# A nanobody against 5-carboxymethyl-2-hydroxymuconate isomerase

The target was 5-carboxymethyl-2-hydroxymuconate isomerase, or possibly one domain of it, from an unclassified gammaproteobacterium. Its site lay on helices, where small and nonpolar side chains sat beside charged ones. All structures and binding outcomes here came from computation, not experiment.

Target sequence: MPHLIVEYASDALTAEQIESLLNVVHTAAAATALFDQSHIRVRAIPVEHYLVGGERKPFLHVRCHIHAGRTPEQKGLLSETVLVAVRDEGLPVAVVTVEVVDMDRSSYAKHSH

Starting nanobody: DVQLVESGGGVVQPGGSLRLSCVASGYISDVLLVGWYRQAPGKEREKVAHILLRGGMMYADSAKGRFTISRDESKNTVYLQMNSLRPEDTAAYYCRAYLRGEEDGYWGQGTLVTVSS

Structure prediction before any mutation:
């Protein structure tokens, strides 16, 4: 774990921009040294119906799901690093946001082959 | 406030190398990361590399394998080692420091790199 989920305005970005963005988000999370790099999971979800400030403004949001127990400083490092990395891609979106969401360790299950 | 001074730019032949320096001063205790950016004539400014204060590094695709970002904490200096330079690397190079809790970063004034025969 973590799971890094990019939600984005589907009509604003090309497939090539999204593929590049997945690598950018992975690399930014890895650079924080908070995680085993092999455990970082990144994916993108296109969103067809959206409003920002009551208008159809293109957006991009990264939700970072991590195990609970990190300090506020560590969570801020993650969200701010991802934000800078994504913003520097210069994507045609009006707003970029990043949040960190704690997951309950006792309710998380995983199976790997 | 953070103040950044770039140096090390110049004219170099294709295949050559340059080492850029970015010296930081002022209120630097809250720096999240330092980045190198470049702007070729008529183009948008683009990222080249980032280094987190704790040492993590990120590179643009155009820089991978040729450029190395590094930091000397004792001198408050971030370096960009540029090898195997090409004419398309010609640009003004800027460093930028991002502080924790601030939306925008601080820019240096830039150093010019020209790659030509």
């Amino acid at each position: 774990m973590p799971h890094l989920i990019v939600e984005y305005a589907s009509d604003a970005l090309t497939a090539e921009q999204i593929e590049s963005l997945l690598n950018v988000v992975h690399t930014a999370a890895a650079a924080t040294a908070l995680f085993d790099q092999s455990h970082i999971r990144v994916r993108a979800i296109p969103v067809e119906h959206y409003l920002v400030g009551g208008e159809r403004k293109p957006f991009l949001h990264v939700r970072c799901h991590i195990h609970a127990g990190r300090t506020p400083e560590q969570k801020g490092l993650l969200s701010e690093t991802v934000l800078v990395a994504v913003r520097d891609e210069g994507l045609p979106v009006a707003v970029v946001t990043v949040e960190v969401v704690d997951m309950d360790r006792s309710s998380y299950a995983k199976h790997s082959h | 406030d953070v103040q950044l001074v770039e140096s090390g730019g110049g004219v170099v032949q294709p295949g050559g190398s340059l080492r850029l320096s970015c010296v930081a001063s002022g209120y630097i205790s809250d720096v999240l990361l330092v980045g190198w950016y470049r702007q070729a004539p008529g183009k948008e400014r683009e990222k080249v590399a980032h280094i987190l204060l704790r040492g993590g590094m990120m590179y643009a695709d155009s820089a991978k394998g040729r450029f190395t970002i590094s930091r000397d904490e004792s001198k408050n200096t971030v370096y960009l080692q540029m090898n195997s330079l090409r004419p398309e690397d010609t640009a003004a190079y800027y460093c930028r420091a991002y502080l924790r809790g601030e939306e925008d970063g601080y820019w240096g004034q830039g150093t010019l790199v020209t790659v030509s025969s």

Numbering is sequential along each chain, not by an antibody scheme. Initially, the binder's CDR2 lay against target A31 and its neighbors, CDR1 against target E80 and V84, and CDR3 along target E73 to D88, with the framework reaching target D88 and E89. Each mutant was made from the running best and compared with it.

## CDR2 and the surface around target A31

G to V at position 56 left predicted binding about the same. The glycine had only grazed target A31, and the valine packed against it, but the pose shifted and binder Y98 lost its hydrogen bond to target D88. The starting design remained the running best.

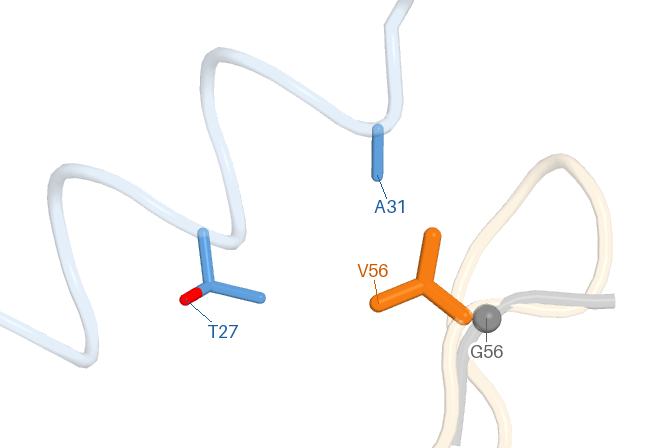
G to V at position 56 near target T27 and A31, with the old side chain gray, the new one orange and target residues blue. The close-ups each come from a single predicted structure, whose polar contacts are dashed; the text counts only contacts that most of the models share.

M to F at position 58, with G to V at position 101, brought a large predicted loss. Binder M58 had rested on target T27, A28 and A31, and the backbone of G101 had hydrogen-bonded to target E80. The mutant could not be docked reliably, leaving the cause unresolved.

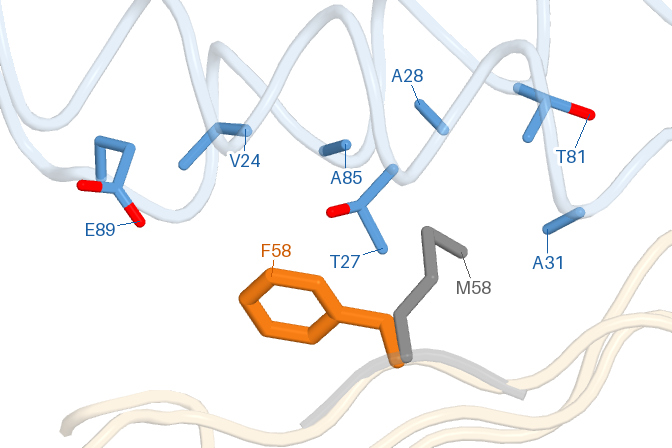
M to F at position 58, overlaid on the earlier pose near target T27, A28 and A31.

G to M at position 56 was predicted to improve binding and became the running best. The methionine covered target T27, A30 and A31, and in a shifted pose binder L33 gained target A85 and D88. A long, flexible side chain probably spread over these small residues better than valine could.

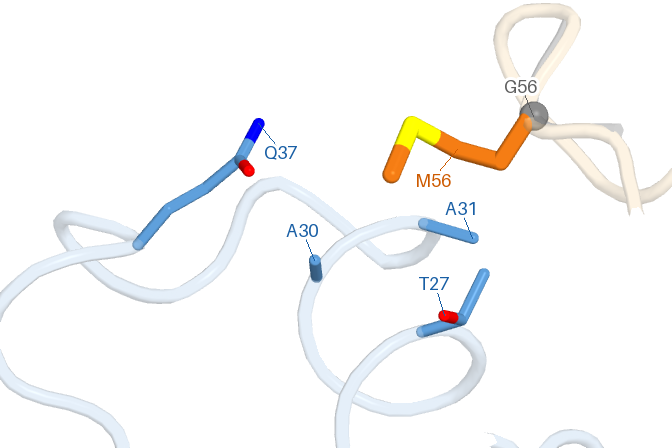
G to M at position 56, with target T27, A30, A31 and Q37.

L to V at position 52, with D to E at position 104, gave a predicted gain, and both were carried forward. The smaller valine kept target A31 but left T27, while neighboring binder L53 gained target T32 and T81. The glutamate preserved the salt bridge to target R87. This mutant alone could not apportion the credit.

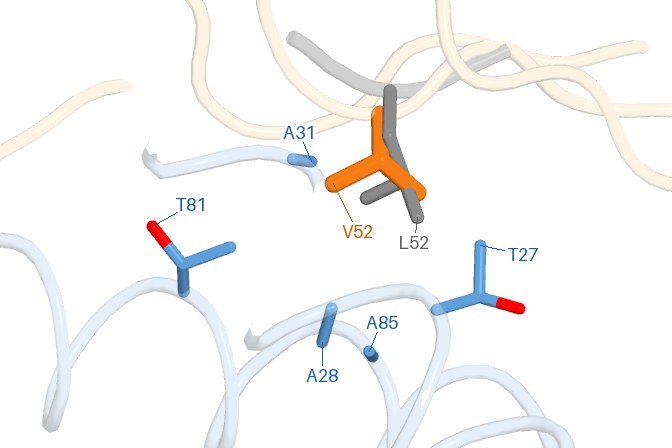
L to V at position 52, with target T27, A28, A31, T81 and A85.

## Loop contacts along target E73 to D88

R to T at position 96, R to Y at position 100 and E to F at position 104 were together predicted to impair binding severely. Binder R96 had scarcely met target D88, but R100 had paired with target E80 and E104 with target R87. No dependable pose emerged, plausibly because neutral side chains could not replace those salt bridges.

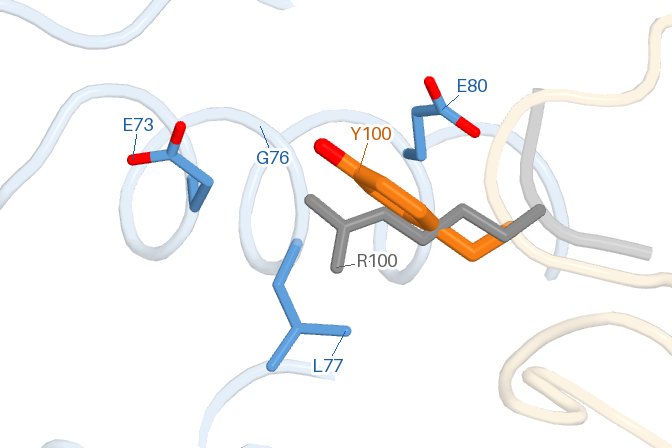
R to Y at position 100, with target E73, G76, L77 and E80.

A large predicted loss followed L to F at position 32, G to I at position 101 and E to G at position 103. The phenylalanine kept target E80 but lost the leucine's contact with V84. Backbone hydrogen bonds from binder positions 101 and 103 to target E80 and R87, respectively, also disappeared, so no single substitution could be blamed.

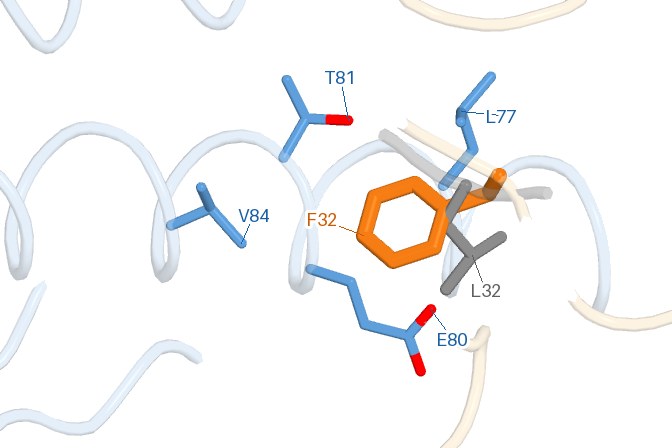
L to F at position 32, with target L77, E80, T81 and V84.

L to G at position 53, with M to N at position 58, was predicted to impair binding. Binder L53 had bridged the helices through target A31, T32, L77 and T81, whereas glycine just brushed A31. The asparagine gave up the methionine's packing on target V24 and T27. Both substitutions removed nonpolar surface, a likely cost.

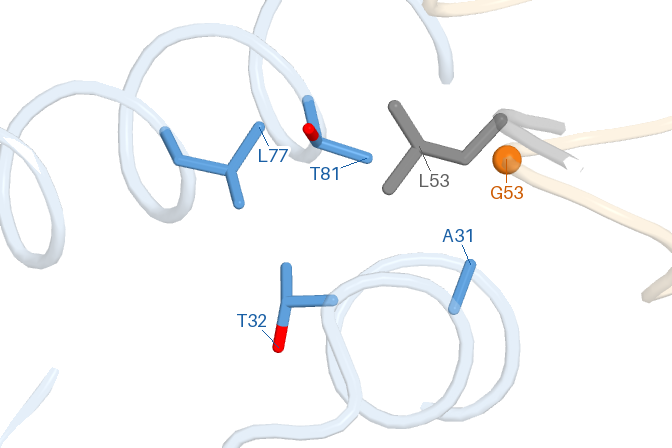
L to G at position 53, with target A31, T32, L77 and T81.

Y to W at position 98 produced a large predicted loss. The tyrosine had lain against target V84 and D88, and the tryptophan kept only V84. The pose shifted, and binder L32 and L33 lost contacts along the same helix, suggesting that the larger ring fitted poorly in this background.

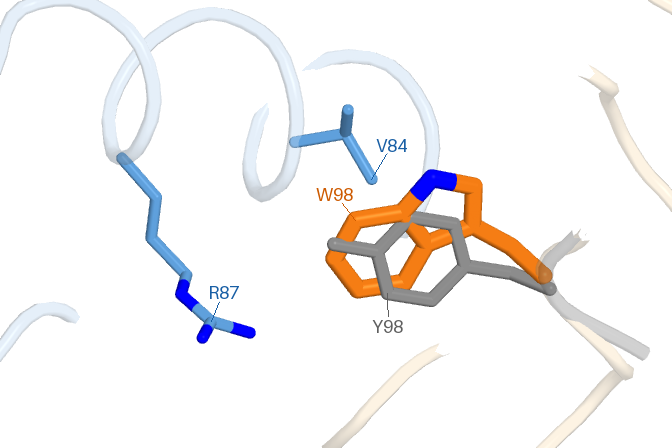
Y to W at position 98, with target V84 and R87.

L to I at position 53, with R to K at position 100, was predicted to impair binding greatly. Both were conservative, yet no credible pose remained. Isoleucine's earlier branching may have spoiled the fit between the helices, or lysine may have failed to reproduce the arginine's bonds to target E80 and the E73 backbone.

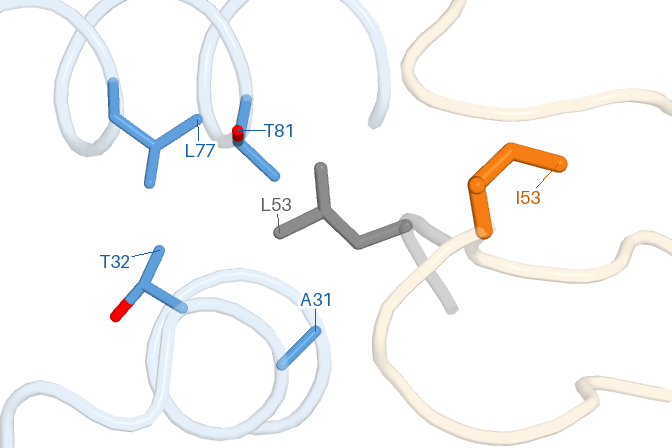
L to I at position 53, overlaid on the earlier pose near target A31, T32, L77 and T81.

Y to I at position 98, with R to K at position 100, led to a large predicted loss. The pair removed the ring lying on target V84 and D88 and the guanidinium group facing E80, and the binder's placement became uncertain. Lysine was again a suspect, though never tested alone.

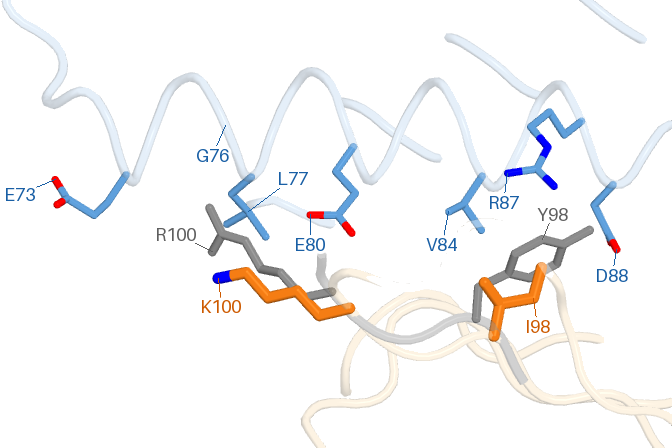
Y to I at position 98 and R to K at position 100, with target residues including E80, V84 and D88.

## Side chains and backbone in CDR2 and CDR3

M to N at position 58, on its own, gave a predicted loss. The short amide only skimmed target N23, V24 and T27, where methionine had packed on the latter two. Binder K47 also lost its salt bridge to target D88, and binder L53 its contact with target L77, so the cost may not have been purely local.

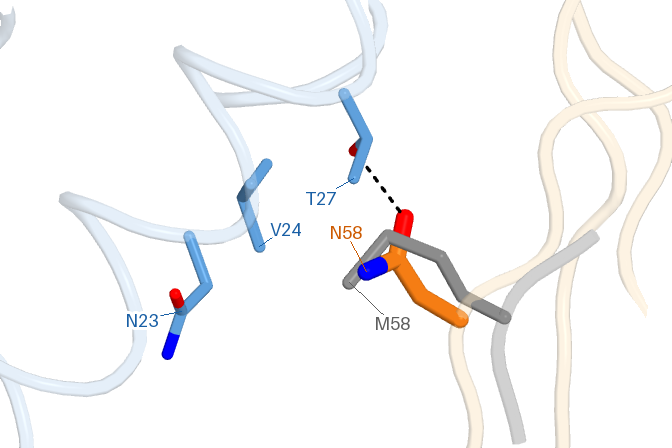
M to N at position 58, with target N23, V24 and T27.

G to A at position 101 was predicted to impair binding sharply. The glycine's backbone had bonded to target E80, and one added methyl group left no trustworthy pose. The loop may have needed a backbone shape, or a close approach, that only glycine allowed.

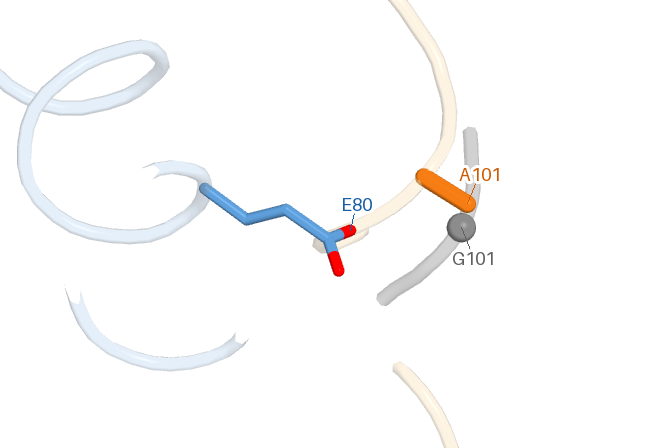
G to A at position 101, overlaid on the earlier pose near target E80.

L to G at position 53, R to I at position 96 and E to P at position 103 combined for a large predicted loss. The packing of binder L53 vanished, the isoleucine found no lasting partner, and binder E104 lost its salt bridge to target R87. The proline did retain the backbone hydrogen bond to R87.

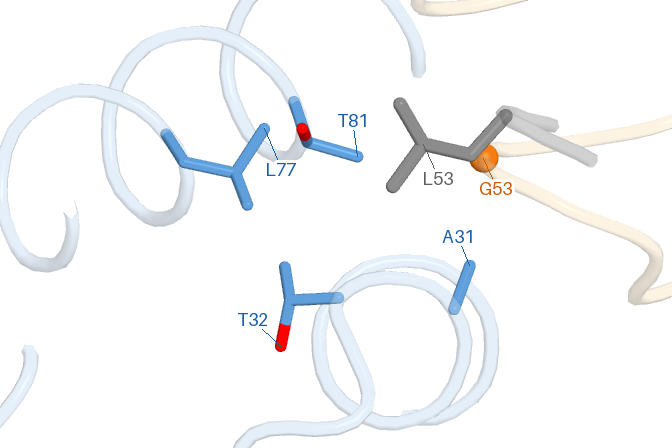
L to G at position 53, with target A31, T32, L77 and T81.

M to N at position 58, with Y to W at position 98, was predicted to improve binding and became the running best, although each alone had brought a predicted loss. The asparagine again made only glancing contact, but the tryptophan now packed on target V84, R87 and D88 and hydrogen-bonded to D88. Perhaps shrinking position 58 let the binder accommodate the larger ring.

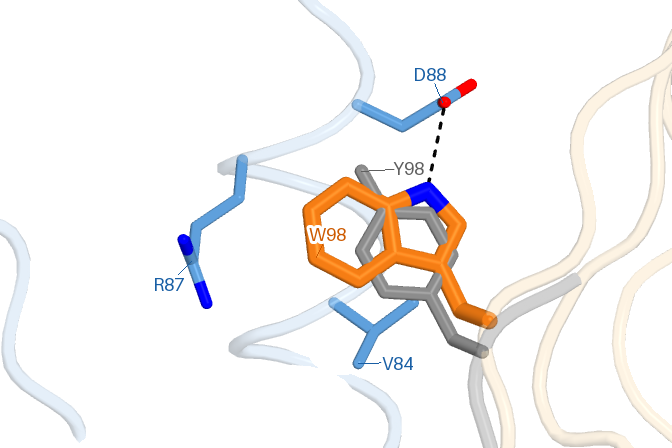
Y to W at position 98, with target V84, R87 and D88.

G to N at position 101 caused a large predicted loss, and no convincing pose was found. By then the glycine hardly touched target E80, so its value probably lay in loop geometry or tight space more than in a hydrogen bond.

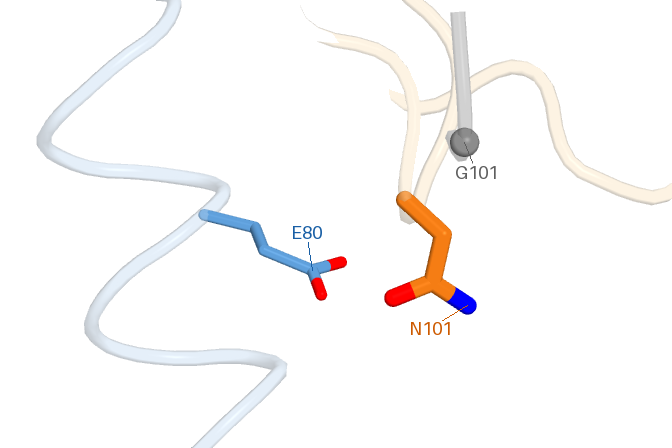
G to N at position 101, with target E80.

## The charged patch at target R87 and D88

E to D at position 104 was predicted to impair binding. Both acids formed a salt bridge with target R87, but with aspartate, binder K47 lost its bridge to target D88. Glutamate's extra reach may have let both pairs form comfortably, suggesting that it had contributed to the earlier predicted gain.

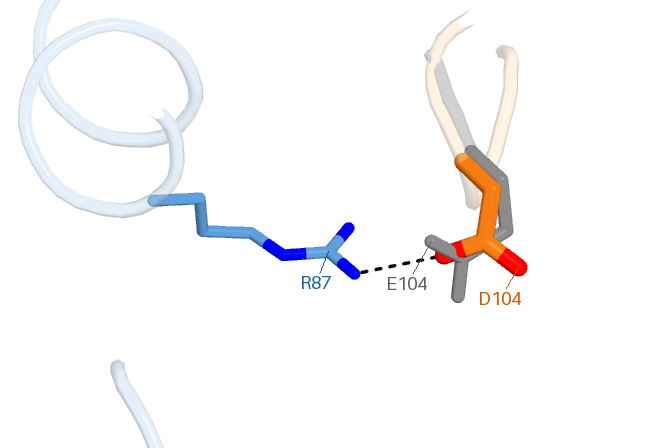
E to D at position 104, with target R87.

G to D at position 55, E to P at position 103 and G to A at position 105 yielded a predicted gain and a new running best. Positions 55 and 105 made no persistent target contact before or after, and the proline kept the backbone bond to target R87. The contacts did not explain the result, though stiffer loops might have helped.

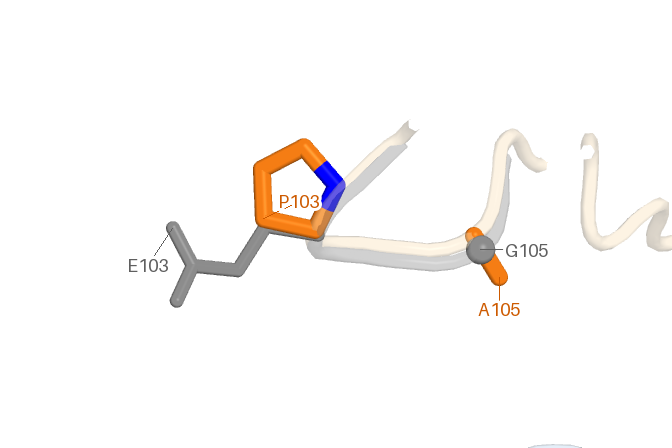
E to P at position 103 and G to A at position 105, with no target residue close enough to be drawn.

R to Q at position 96 brought a large predicted loss. In the running best, the arginine had formed a salt bridge with target D88 and a hydrogen bond to its backbone. Glutamine still hydrogen-bonded to D88 but lacked the charge, and binder Y37 no longer packed there. The charge pairing probably mattered.

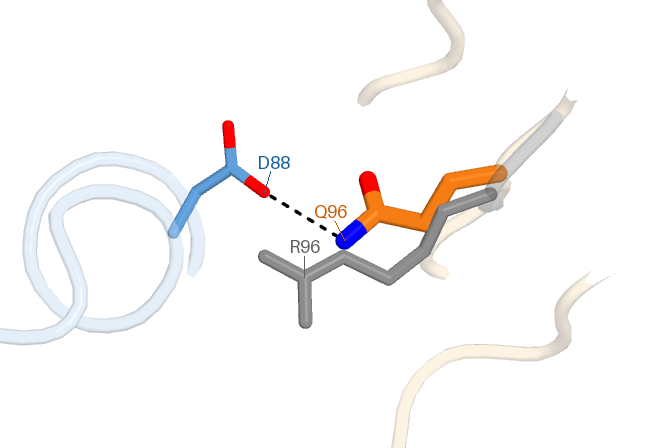
R to Q at position 96, with target D88.

## The whole interface

The overall best design carried V52, D55, M56, N58, W98, P103, E104 and A105. Its interface was modelled with confidence, and it was predicted to bind far better than the starting nanobody.

Final nanobody: DVQLVESGGGVVQPGGSLRLSCVASGYISDVLLVGWYRQAPGKEREKVAHIVLRDMMNYADSAKGRFTISRDESKNTVYLQMNSLRPEDTAAYYCRAWLRGEPEAYWGQGTLVTVSS

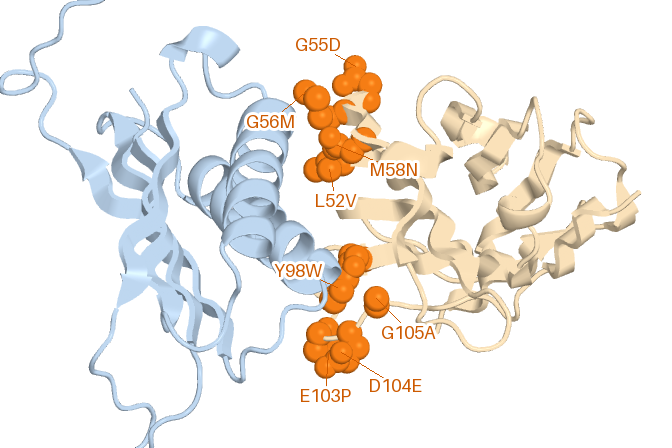
The final complex, with the target pale blue, the binder pale orange and side chains that differ from the start as orange spheres.

The predictions favored nonpolar cover for the target's small and hydrophobic residues: binder M56 over target T27, A30 and A31, binder V52 on target A31, binder L53 between the helices, and binder L32 and L33 around target V84. They also favored complementary charges, with binder R100 facing target E80, binder R96 and K47 facing target D88, and binder E104 facing target R87, although K47 was never varied and R100 never alone. Position 98 suited an aromatic ring, with tryptophan preferred only alongside N58.

The predictions argued against any of the tested replacements for binder G101, against neutralizing R96 or shortening E104, and, less certainly, against removing L53. They also cautioned against judging positions 58 and 98 separately.